A lone lysine stands in a loop at this site on the Vibrio ComE operon protein 1, among mostly hydrophobic residues and a pair of helical glutamates. The binder is a nanobody of 123 residues.

Target sequence: MLRNLFIIFFVLSLSYHVSYAQSTDGSEVAIQTKVLAVDVNSASAEEMAAIFKGIGLKKAQAIVDYRNEHGVFKSVEDLTLVKGIGPSLLERNNVFIRLQ

Starting nanobody: QVQLQESGGGLVQAGGSLRLSCAASGQTSSIAVMGWFRQAPGKEREFVALIIWSTGKAYYADSVQGRFTISRDNAETTVYLQMNSLKPEDTAVYYCAAATFDDDLHFDDYAYWGQGTQVTVSS

Predicted structure:
């Protein structure tokens, strides 16, 4: 027992409990935060079109083409550099957008 | 010209499971996304889950993440919703919906809808 003890077990059951609490806490579930958000630096055009409002496949492909040519977006505002994506469209989708 | 038919709804005890199915027919090769929505009495219809048809990648509403799983069968053009750990709050009419590559793919704007299947979760 000792070996492990499960004391280690006790302390580790606190650690285990803390890990479990972390699993039920937002930080472990943080892998799943913003489940309807997409990373504009890696998402496919289909993913962006399915999640973003007012951005169909053509605009979403333009995002992909832009990042392939110019490198990753460094701010959400830089999405307006893509033709057809203006500030109001960006604000409308703010909750769906991630940068990593 | 896509038709959707749901099945699998019913009455289940809290903590139980159900599996919904939605079979697509018609011009199914043009389907780009399929999803599940639900509407409880007196509430607006809400998004539940979607699957990107070409890749099988899935997205979920926060309220069902970790309990529900959307999946697909490419050969039959069928989508499933496995619903586990059901709660009374999951009681609703569940609708299958789809969009084709010629449509708006955003989940608020799907063009094709099934008739709905009732899911009732008793406490």
């Amino acid at each position: 027992m000792l070996r492990n003890l499960f004391i280690i077990f006790f302390v580790l059951s606190l650690s285990y409990h803390v890990s479990y609490a972390q699993s039920t806490d937002g930080s472990e579930v943080a892998i799943q935060t913003k489940v309807l958000a997409v990373d504009v630096n890696s998402a496919s055009a289909e993913e962006m079109a399915a999640i973003f409002k007012g951005i169909g496949l053509k605009k979403a492909q333009a995002i992909v083409d832009y990042r392939n040519e110019h490198g990753v977006f460094k701010s959400v505002e830089d999405l307006t550099l893509v033709k057809g994506i203006g500030p109001s469209l960006l604000e409308r989708n703010n909750v769906f957008i991630r940068l990593q | 010209q896509v038709q959707l038919q749901e099945s699998g709804g019913g009455l289940v005890q809290a903590g139980g499971s159900l599996r919904l199915s939605c079979a697509a027919s018609g011009q199914t090769s043009s389907i780009a996304v399929m999803g599940w929505f639900r509407q409880a009495p007196g509430k607006e219809r809400e998004f539940v889950a979607l699957i990107i048809w070409s890749t099988g990648k899935a997205y979920y509403a926060d309220s069902v993440q970790g309990r529900f799983t959307i999946s697909r069968d490419n050969a039959e053009t069928t989508v499933y919703l496995q619903m586990n750990s059901l709660k009374p709050e999951d009681t609703a009419v569940y609708y299958c919906a789809a969009a084709t590559f010629d449509d708006d793919l955003h989940f608020d704007d799907y063009a094709y809808w099934g008739q709905g299947t009732q899911v009732t979760v008793s406490s």

All structures and changes in binding here are computed predictions, not measurements. Residues are numbered sequentially along each chain, without an antibody scheme, and mutations are always in the binder.

At the start, the binder's CDR2 meets target E46, E47 and the hydrophobic L36, V38 and I51. CDR3 lies along target A49 to K53 and reaches L57 and F96, while the framework rests on target V35 and L36.

## Mutant 1

Is F101V's position open to change along with position 108: is F101->V + D108->E good or bad for predicted binding? In CDR3, F101 rests on target L57, and D108 only grazes target K53.

Good, and this becomes the best design so far. V101 hardly reaches target L57, but E108 forms a salt bridge with target K53, and binder K57 stops packing against target E47. Glutamate's extra carbon may bring its charge within range, though neither mutation is tested alone.

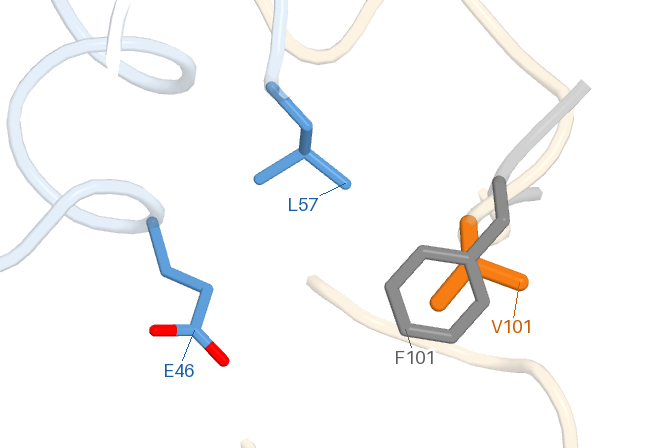
F101->V near target E46 and L57, with the old side chain gray, the new one orange and target residues blue. Throughout, dashed lines are the polar contacts of just the one model drawn; some don't hold up in repeat predictions, and the text doesn't count them.

## Mutant 2

Does L50->I + I52->W + S54->D + H106->N improve predicted affinity? In CDR2, L50 brushes target A50 and I51, I52 leans on target E47, and S54 grazes target E46. In CDR3, H106 hydrogen-bonds to the backbone of target A49, I51 and F52 and lies against target F52, K53 and F96.

No, it drops sharply, and no reliable pose emerges. Asparagine may offer too little surface at 106, or tryptophan may crowd position 52.

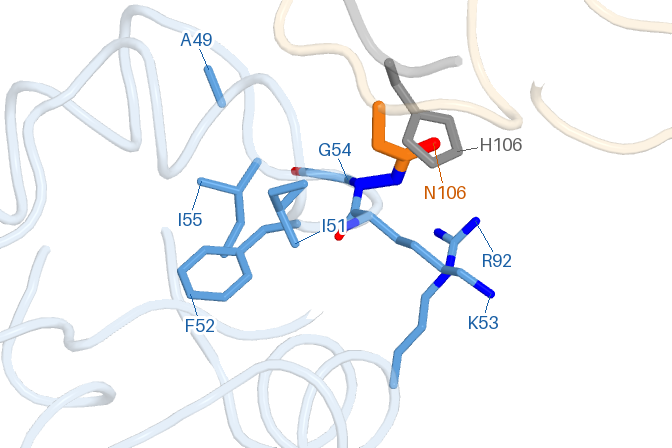
H106->N among target A49, I51, F52 and K53.

## Mutant 3

Which is predicted to bind more tightly, L105->N + H106->N or the best design so far? L105 in CDR3 covers target A49 and L57, while H106 holds the target backbone.

The best design so far, by a wide margin. The mutant cannot be placed with confidence. Two small polar amides probably replace the leucine's and the ring's packing poorly.

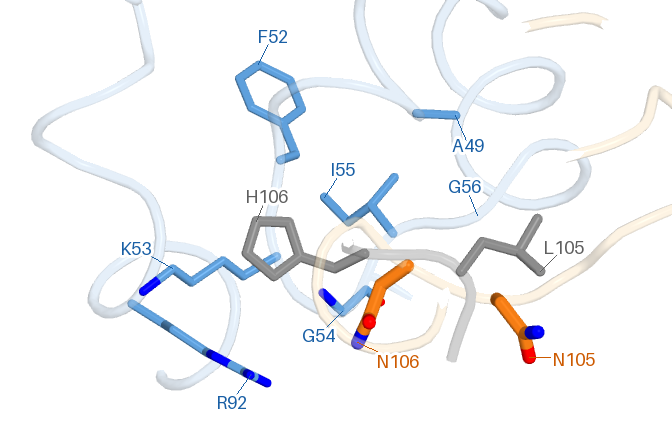
L105->N + H106->N near target A49, F52 and K53.

## Mutant 4

Would you keep F107->Y + D109->N or drop it? In CDR3, F107 sits against target L36, I51 and F96 and shares a backbone hydrogen bond with target A50. D109 has no lasting contact.

Drop it; predicted binding suffers. Y107 retains those contacts except target F96, which binder H106 also loses. Binder E108 gives up its salt bridge, while K57 regains packing against target E47. CDR3 may be sitting less snugly, through either mutation.

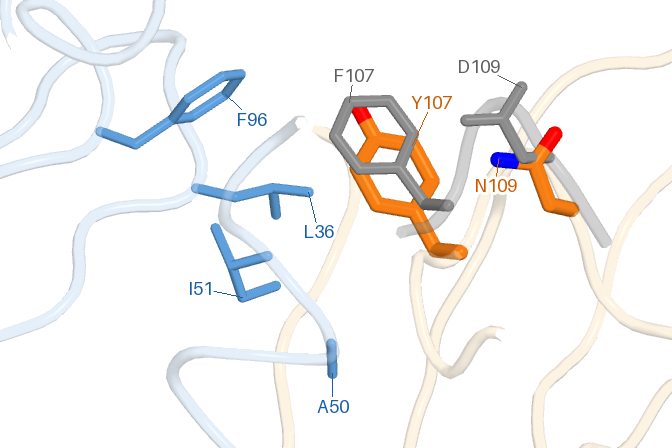
F107->Y + D109->N with target L36, A50, I51 and F96.

## Mutant 5

Is L50->Y + L105->Y + H106->A + E108->D good or bad for modelled binding? L50 skims target A50 and I51, L105 covers target A49 and L57, H106 grips the target loop around F52, and E108 pairs with target K53.

Very bad, with no dependable pose. Alanine removes the ring at 106, and two added tyrosines may be hard to fit.

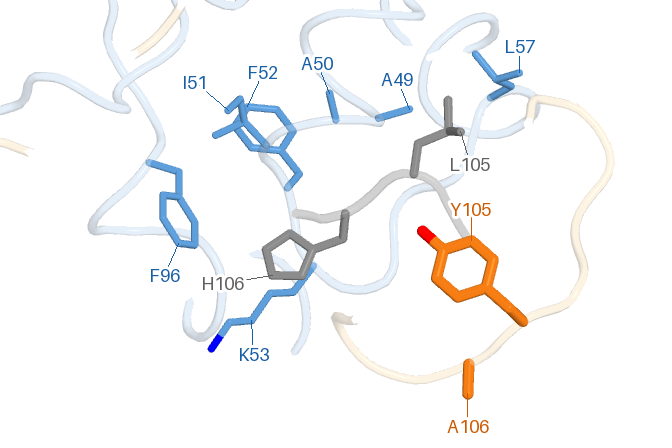
H106->A + L105->Y laid onto the earlier design's pose, with target A49, F52, K53 and L57.

## Mutant 6

Can you tell whether V33->I + S54->N + K57->S + H106->L raises predicted affinity? V33 in CDR1 grazes target A50, and S54 grazes target E46. K57 in CDR2 forms a salt bridge with target E47, and H106 bonds to the target backbone.

It falls steeply, and the pose is uncertain. Serine cannot keep the salt bridge and leucine lacks a flat ring; either could matter.

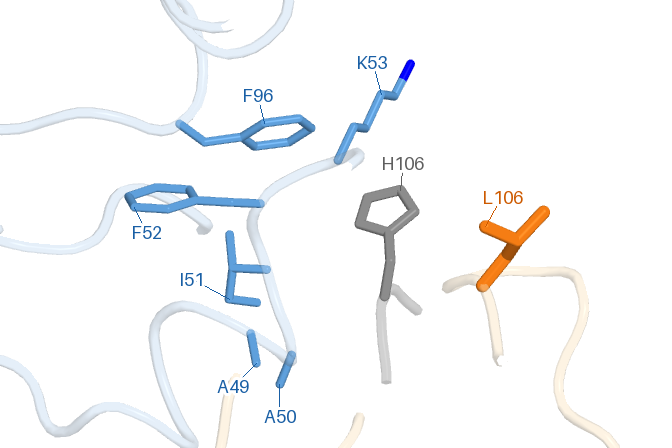
H106->L laid onto the earlier design's pose, beside target I51, F52, K53 and F96.

## Mutant 7

Compare Y59->W + E108->I with the best design so far: which is expected to bind more tightly? Y59 in CDR2 lies on target L36, V38 and I51 and hydrogen-bonds to target E47. E108 pairs with target K53.

The best design so far, by a long way. The mutant finds no convincing pose. Tryptophan is bulkier and lacks tyrosine's hydroxyl, and isoleucine has no charge, so polar links may fail in both loops.

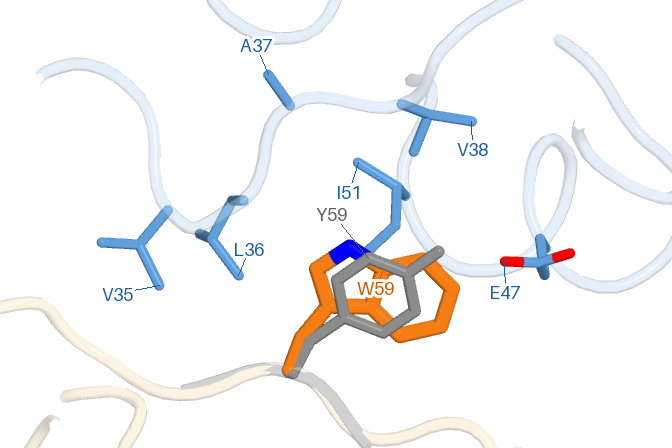
Y59->W laid onto the earlier design's pose, with target L36, V38, E47 and I51.

## Mutant 8

Should V33->E + L105->P be kept or dropped? V33 just reaches target A50, and L105 rests on target A49 and L57.

Dropped; predicted binding suffers badly, leaving no trustworthy pose. Proline may bend CDR3 next to its backbone hydrogen bonds, while glutamate brings a charge toward a nonpolar spot.

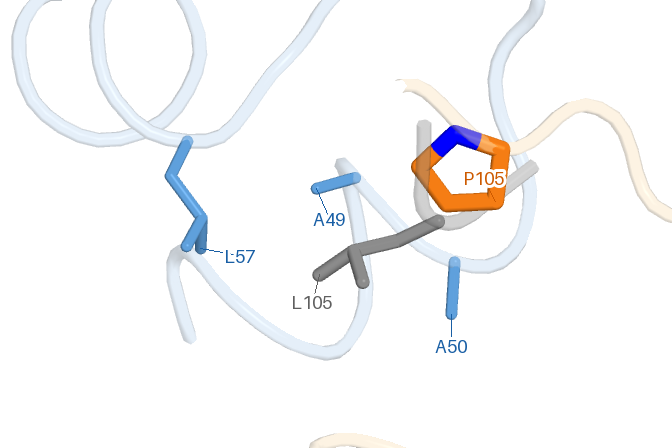
L105->P laid onto the earlier design's pose, by target A49, A50 and L57.

## Mutant 9

Good or bad for predicted binding: S54->K + Y59->H + L105->I + H106->Y? S54 brushes target E46, and Y59 spans target L36, V38, I51 and E47. L105 meets target A49 and L57, and H106 holds the target loop.

Very bad, and the binder's placement is unclear. Several swaps look mild, but reshaping three well-connected side chains at once may spoil the fit.

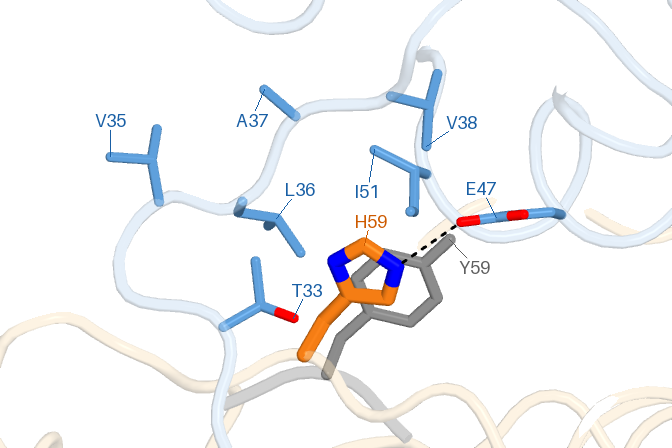
Y59->H with target L36, V38, E47 and I51.

## Mutant 10

Does computed affinity improve with V33->T + T55->I + V101->E + L105->G? V33 grazes target A50, V101 grazes target L57, and T55 in CDR2 has no stable contact. L105 lies against target A49 and L57.

No, it drops greatly, and no clear pose remains. Glycine removes the side chain covering that hydrophobic patch, a plausible cause among several.

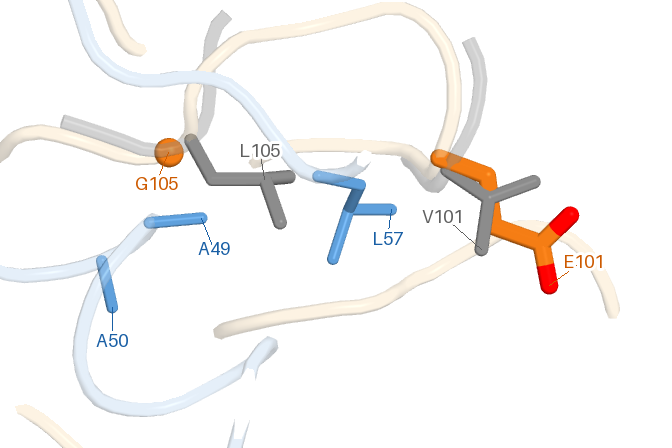
L105->G + V101->E laid onto the earlier design's pose, near target A49, A50 and L57.

## Mutant 11

Which has the tighter predicted binding, D103->N + F107->Y + D109->N + Y110->L or the best design so far? Of these CDR3 residues, only F107 steadily touches the target, at L36, A50, I51 and F96.

The mutant, which becomes the best design so far. Y107 keeps target L36, I51 and the backbone bond to A50, while the other three still make no steady contact. Binder Y59 gains packing against target E47, L105 against target E46, and H106 against target I51. H106 loses its bond to target F52, and both it and Y107 leave target F96.

Mutant 4 shares two of these mutations and fares worse, so adding D103->N + Y110->L makes the difference. The contacts do not show how; an effect on loop shape is possible.

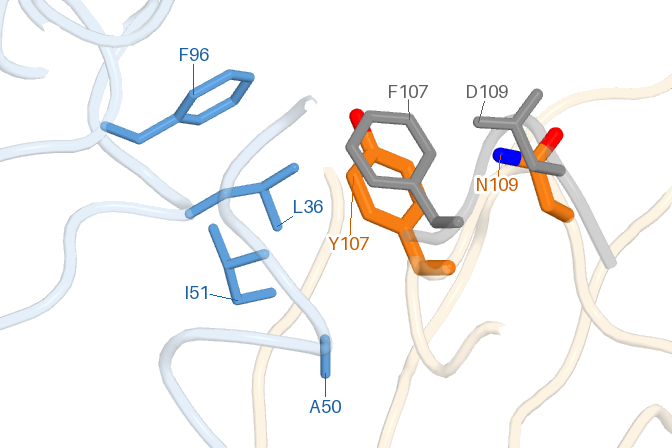
F107->Y + D109->N beside target L36, A50, I51 and F96.

## Mutant 12

Would you keep L105->F + H106->A? L105 now touches target E46, A49 and L57. H106 bonds to the backbone of target A49 and I51 and rests against target I51, F52 and K53.

Drop it; modelled binding is far weaker. The pose shifts, with F105 on target A49, A50 and L57, and binder E108 packing against target K53. A106 merely brushes target A49, F52 and I55, and the loss of its hydrogen bonds and packing probably outweighs the new contacts.

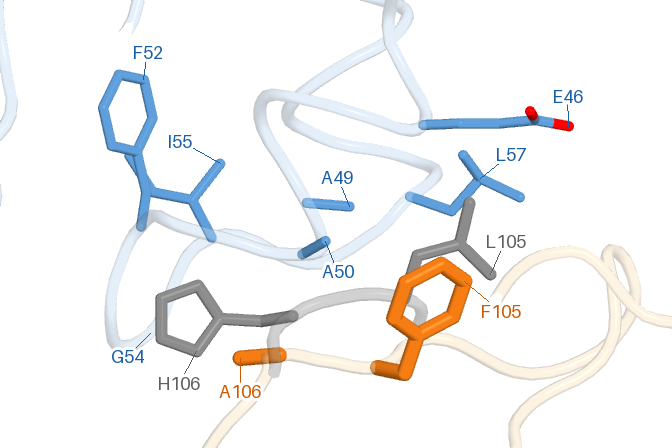
L105->F + H106->A with target A49, A50, F52 and L57, the old binder laid onto the new pose.

## Mutant 13

Is K57->Y + Y59->H good or bad for expected binding? K57 now only skims target E47. Y59 hydrogen-bonds to that glutamate and lies against it and target L36, V38 and I51.

Bad. The binder shifts, and Y57 settles against target E47. H59 keeps the hydrogen bond and most of the packing but loses target V38, so the smaller ring may cover this patch less well. Neither mutation can be blamed alone.

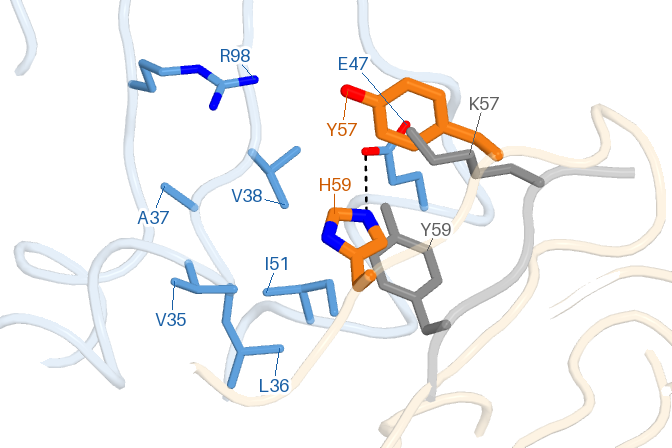
K57->Y + Y59->H near target L36, V38, E47 and I51.

## Mutant 14

Could L50->I + S54->D + L105->G + E108->T improve predicted affinity? L105 presses on target E46, A49 and L57. The others touch lightly: L50 at target A50 and I51, S54 at target E46, and E108 at target K53.

No, it falls a long way, with no reliable pose. Losing the leucine is a likely cost, and aspartate may also repel target E46.

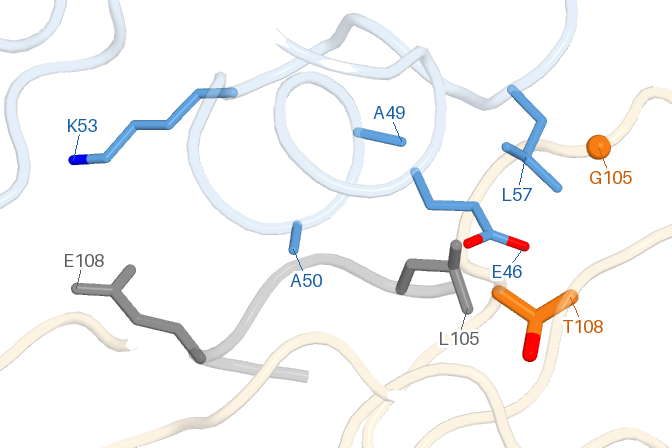
L105->G + E108->T laid onto the earlier design's pose, with target E46, A49, K53 and L57.

## Mutant 15

Set Y59->V + L105->Y + Y107->W + E108->W against the best design so far: which is modelled to bind more tightly? Y59 and Y107 share target L36 and I51, L105 covers target E46, A49 and L57, and E108 grazes target K53.

The best design so far, by far. The mutant has no credible placement. Valine cannot supply the tyrosine's hydrogen bond to target E47, and three larger side chains may crowd CDR3.

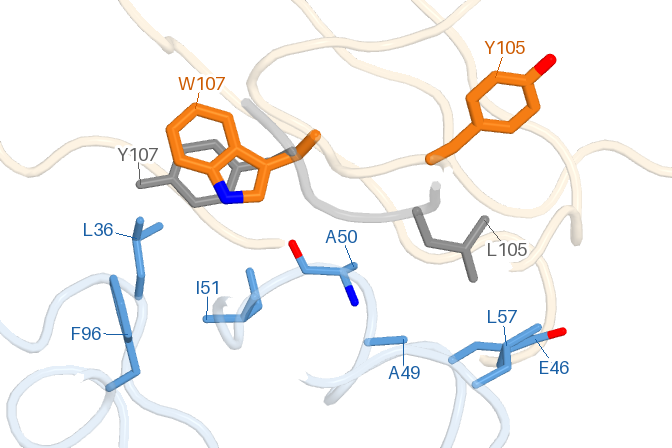
Y107->W + L105->Y laid onto the earlier design's pose, among target L36, A49, I51 and L57.

## Mutant 16

Keep or drop T55->N + H106->W? T55 brushes target S44. H106 bonds to the backbone of target A49 and I51 and lies against target I51, F52 and K53.

Keep it; predicted binding improves, making this the best design so far. N55 hydrogen-bonds to target E47, and binder K57 packs there again. W106 retains the backbone bond to target A49 and the packing against K53, but gives up target I51 and F52. A broad indole may suit the lysine's long side chain, though the gain could equally come from N55.

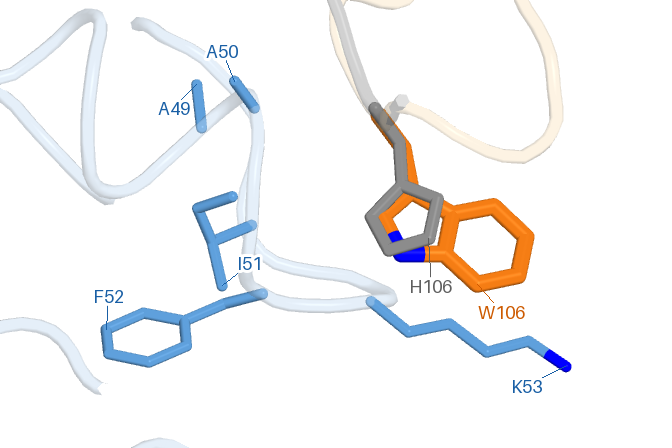
H106->W with target A49, I51, F52 and K53.

## Mutant 17

Is L50->F + Y59->I + L105->Q + Y107->P good or bad for computed binding? L50 skims target A50 and I51, Y59 spans target L36, V38, E47 and I51, and L105 covers target E46, A49 and L57. Y107 rests on target L36 and I51 and bonds to the backbone of A50.

Very bad, and no pose can be trusted. Proline has no backbone NH to donate, and removing both tyrosine rings probably uncovers the hydrophobic patch.

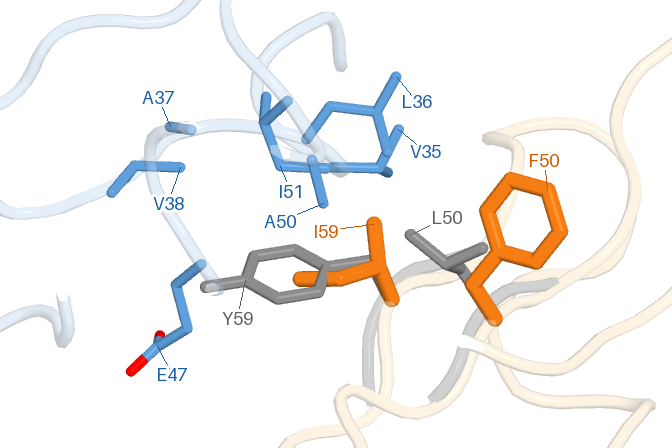
Y59->I + L50->F laid onto the earlier design's pose, near target L36, V38, E47, A50 and I51.

## Mutant 18

Which is predicted to hold the target more tightly, L105->T + W106->H or the best design so far? L105 sits on target E46, A49 and L57, while W106 bonds to target A49 and leans on target K53.

The best design so far, by a large margin. The pose shifts, and T105 only grazes target A49 and A50. H106 bonds to the backbone of target I51 and packs against I51, F52 and K53, but the bond to A49 is gone. Histidine serves well in earlier designs, so the short, polar threonine is the likelier cause.

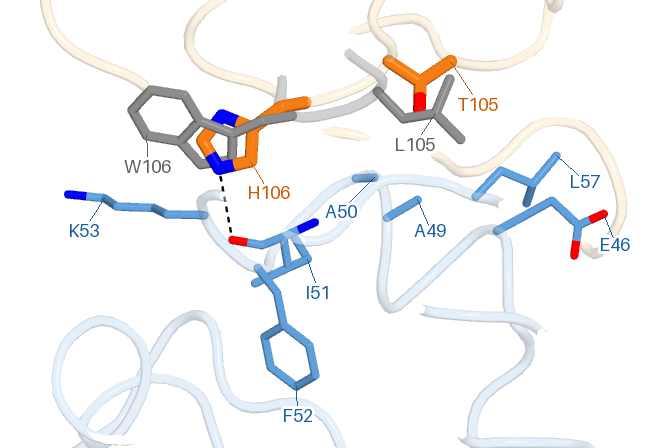
W106->H + L105->T with target A49, I51, F52, K53 and L57.

## What this target wants

The best design overall is mutant 16, with far better predicted binding than the start. It carries T55->N + F101->V + D103->N + H106->W + F107->Y + D108->E + D109->N + Y110->L, gathered from mutants 1, 11 and 16.

Final nanobody: QVQLQESGGGLVQAGGSLRLSCAASGQTSSIAVMGWFRQAPGKEREFVALIIWSNGKAYYADSVQGRFTISRDNAETTVYLQMNSLKPEDTAVYYCAAATVDNDLWYENLAYWGQGTQVTVSS

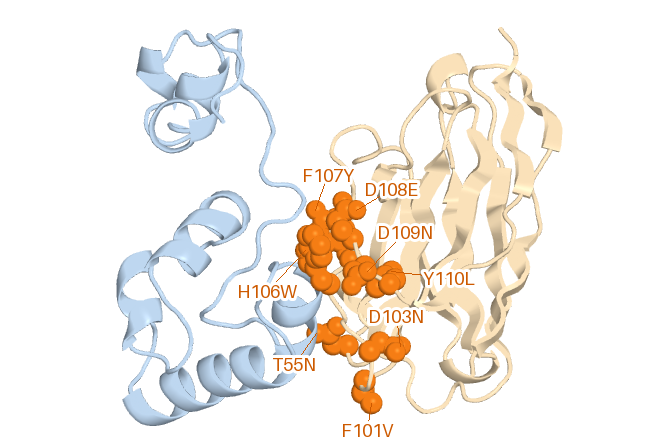
The whole final complex, with the target pale blue, the binder pale orange and side chains that differ from the start as orange spheres.

The predictions favor an interface carried by binder positions 59 and 105 to 107. Leucine at 105 covers target E46, A49 and L57. Position 106 takes histidine or tryptophan, a ring against target K53, and 107 takes phenylalanine or, in a suitable loop, tyrosine over target L36 and I51. The backbones of these two residues hydrogen-bond to target A49 and A50.

In CDR2, the predictions favor tyrosine at 59, which covers target L36, V38 and I51 while hydrogen-bonding to target E47. Binder I52, N55 and K57 surround that glutamate, and framework F47, D62 and Q65 support the contact with target V35 and L36. Residues without steady contacts, such as the pair at binder 103 and 110, can matter too.

The predictions argue against replacing binder L105 or Y59, putting a small or aliphatic residue at 106, or placing proline in the contacting stretch of CDR3. Every mutant that does so fares worse, though always alongside other mutations, so each warning remains an inference.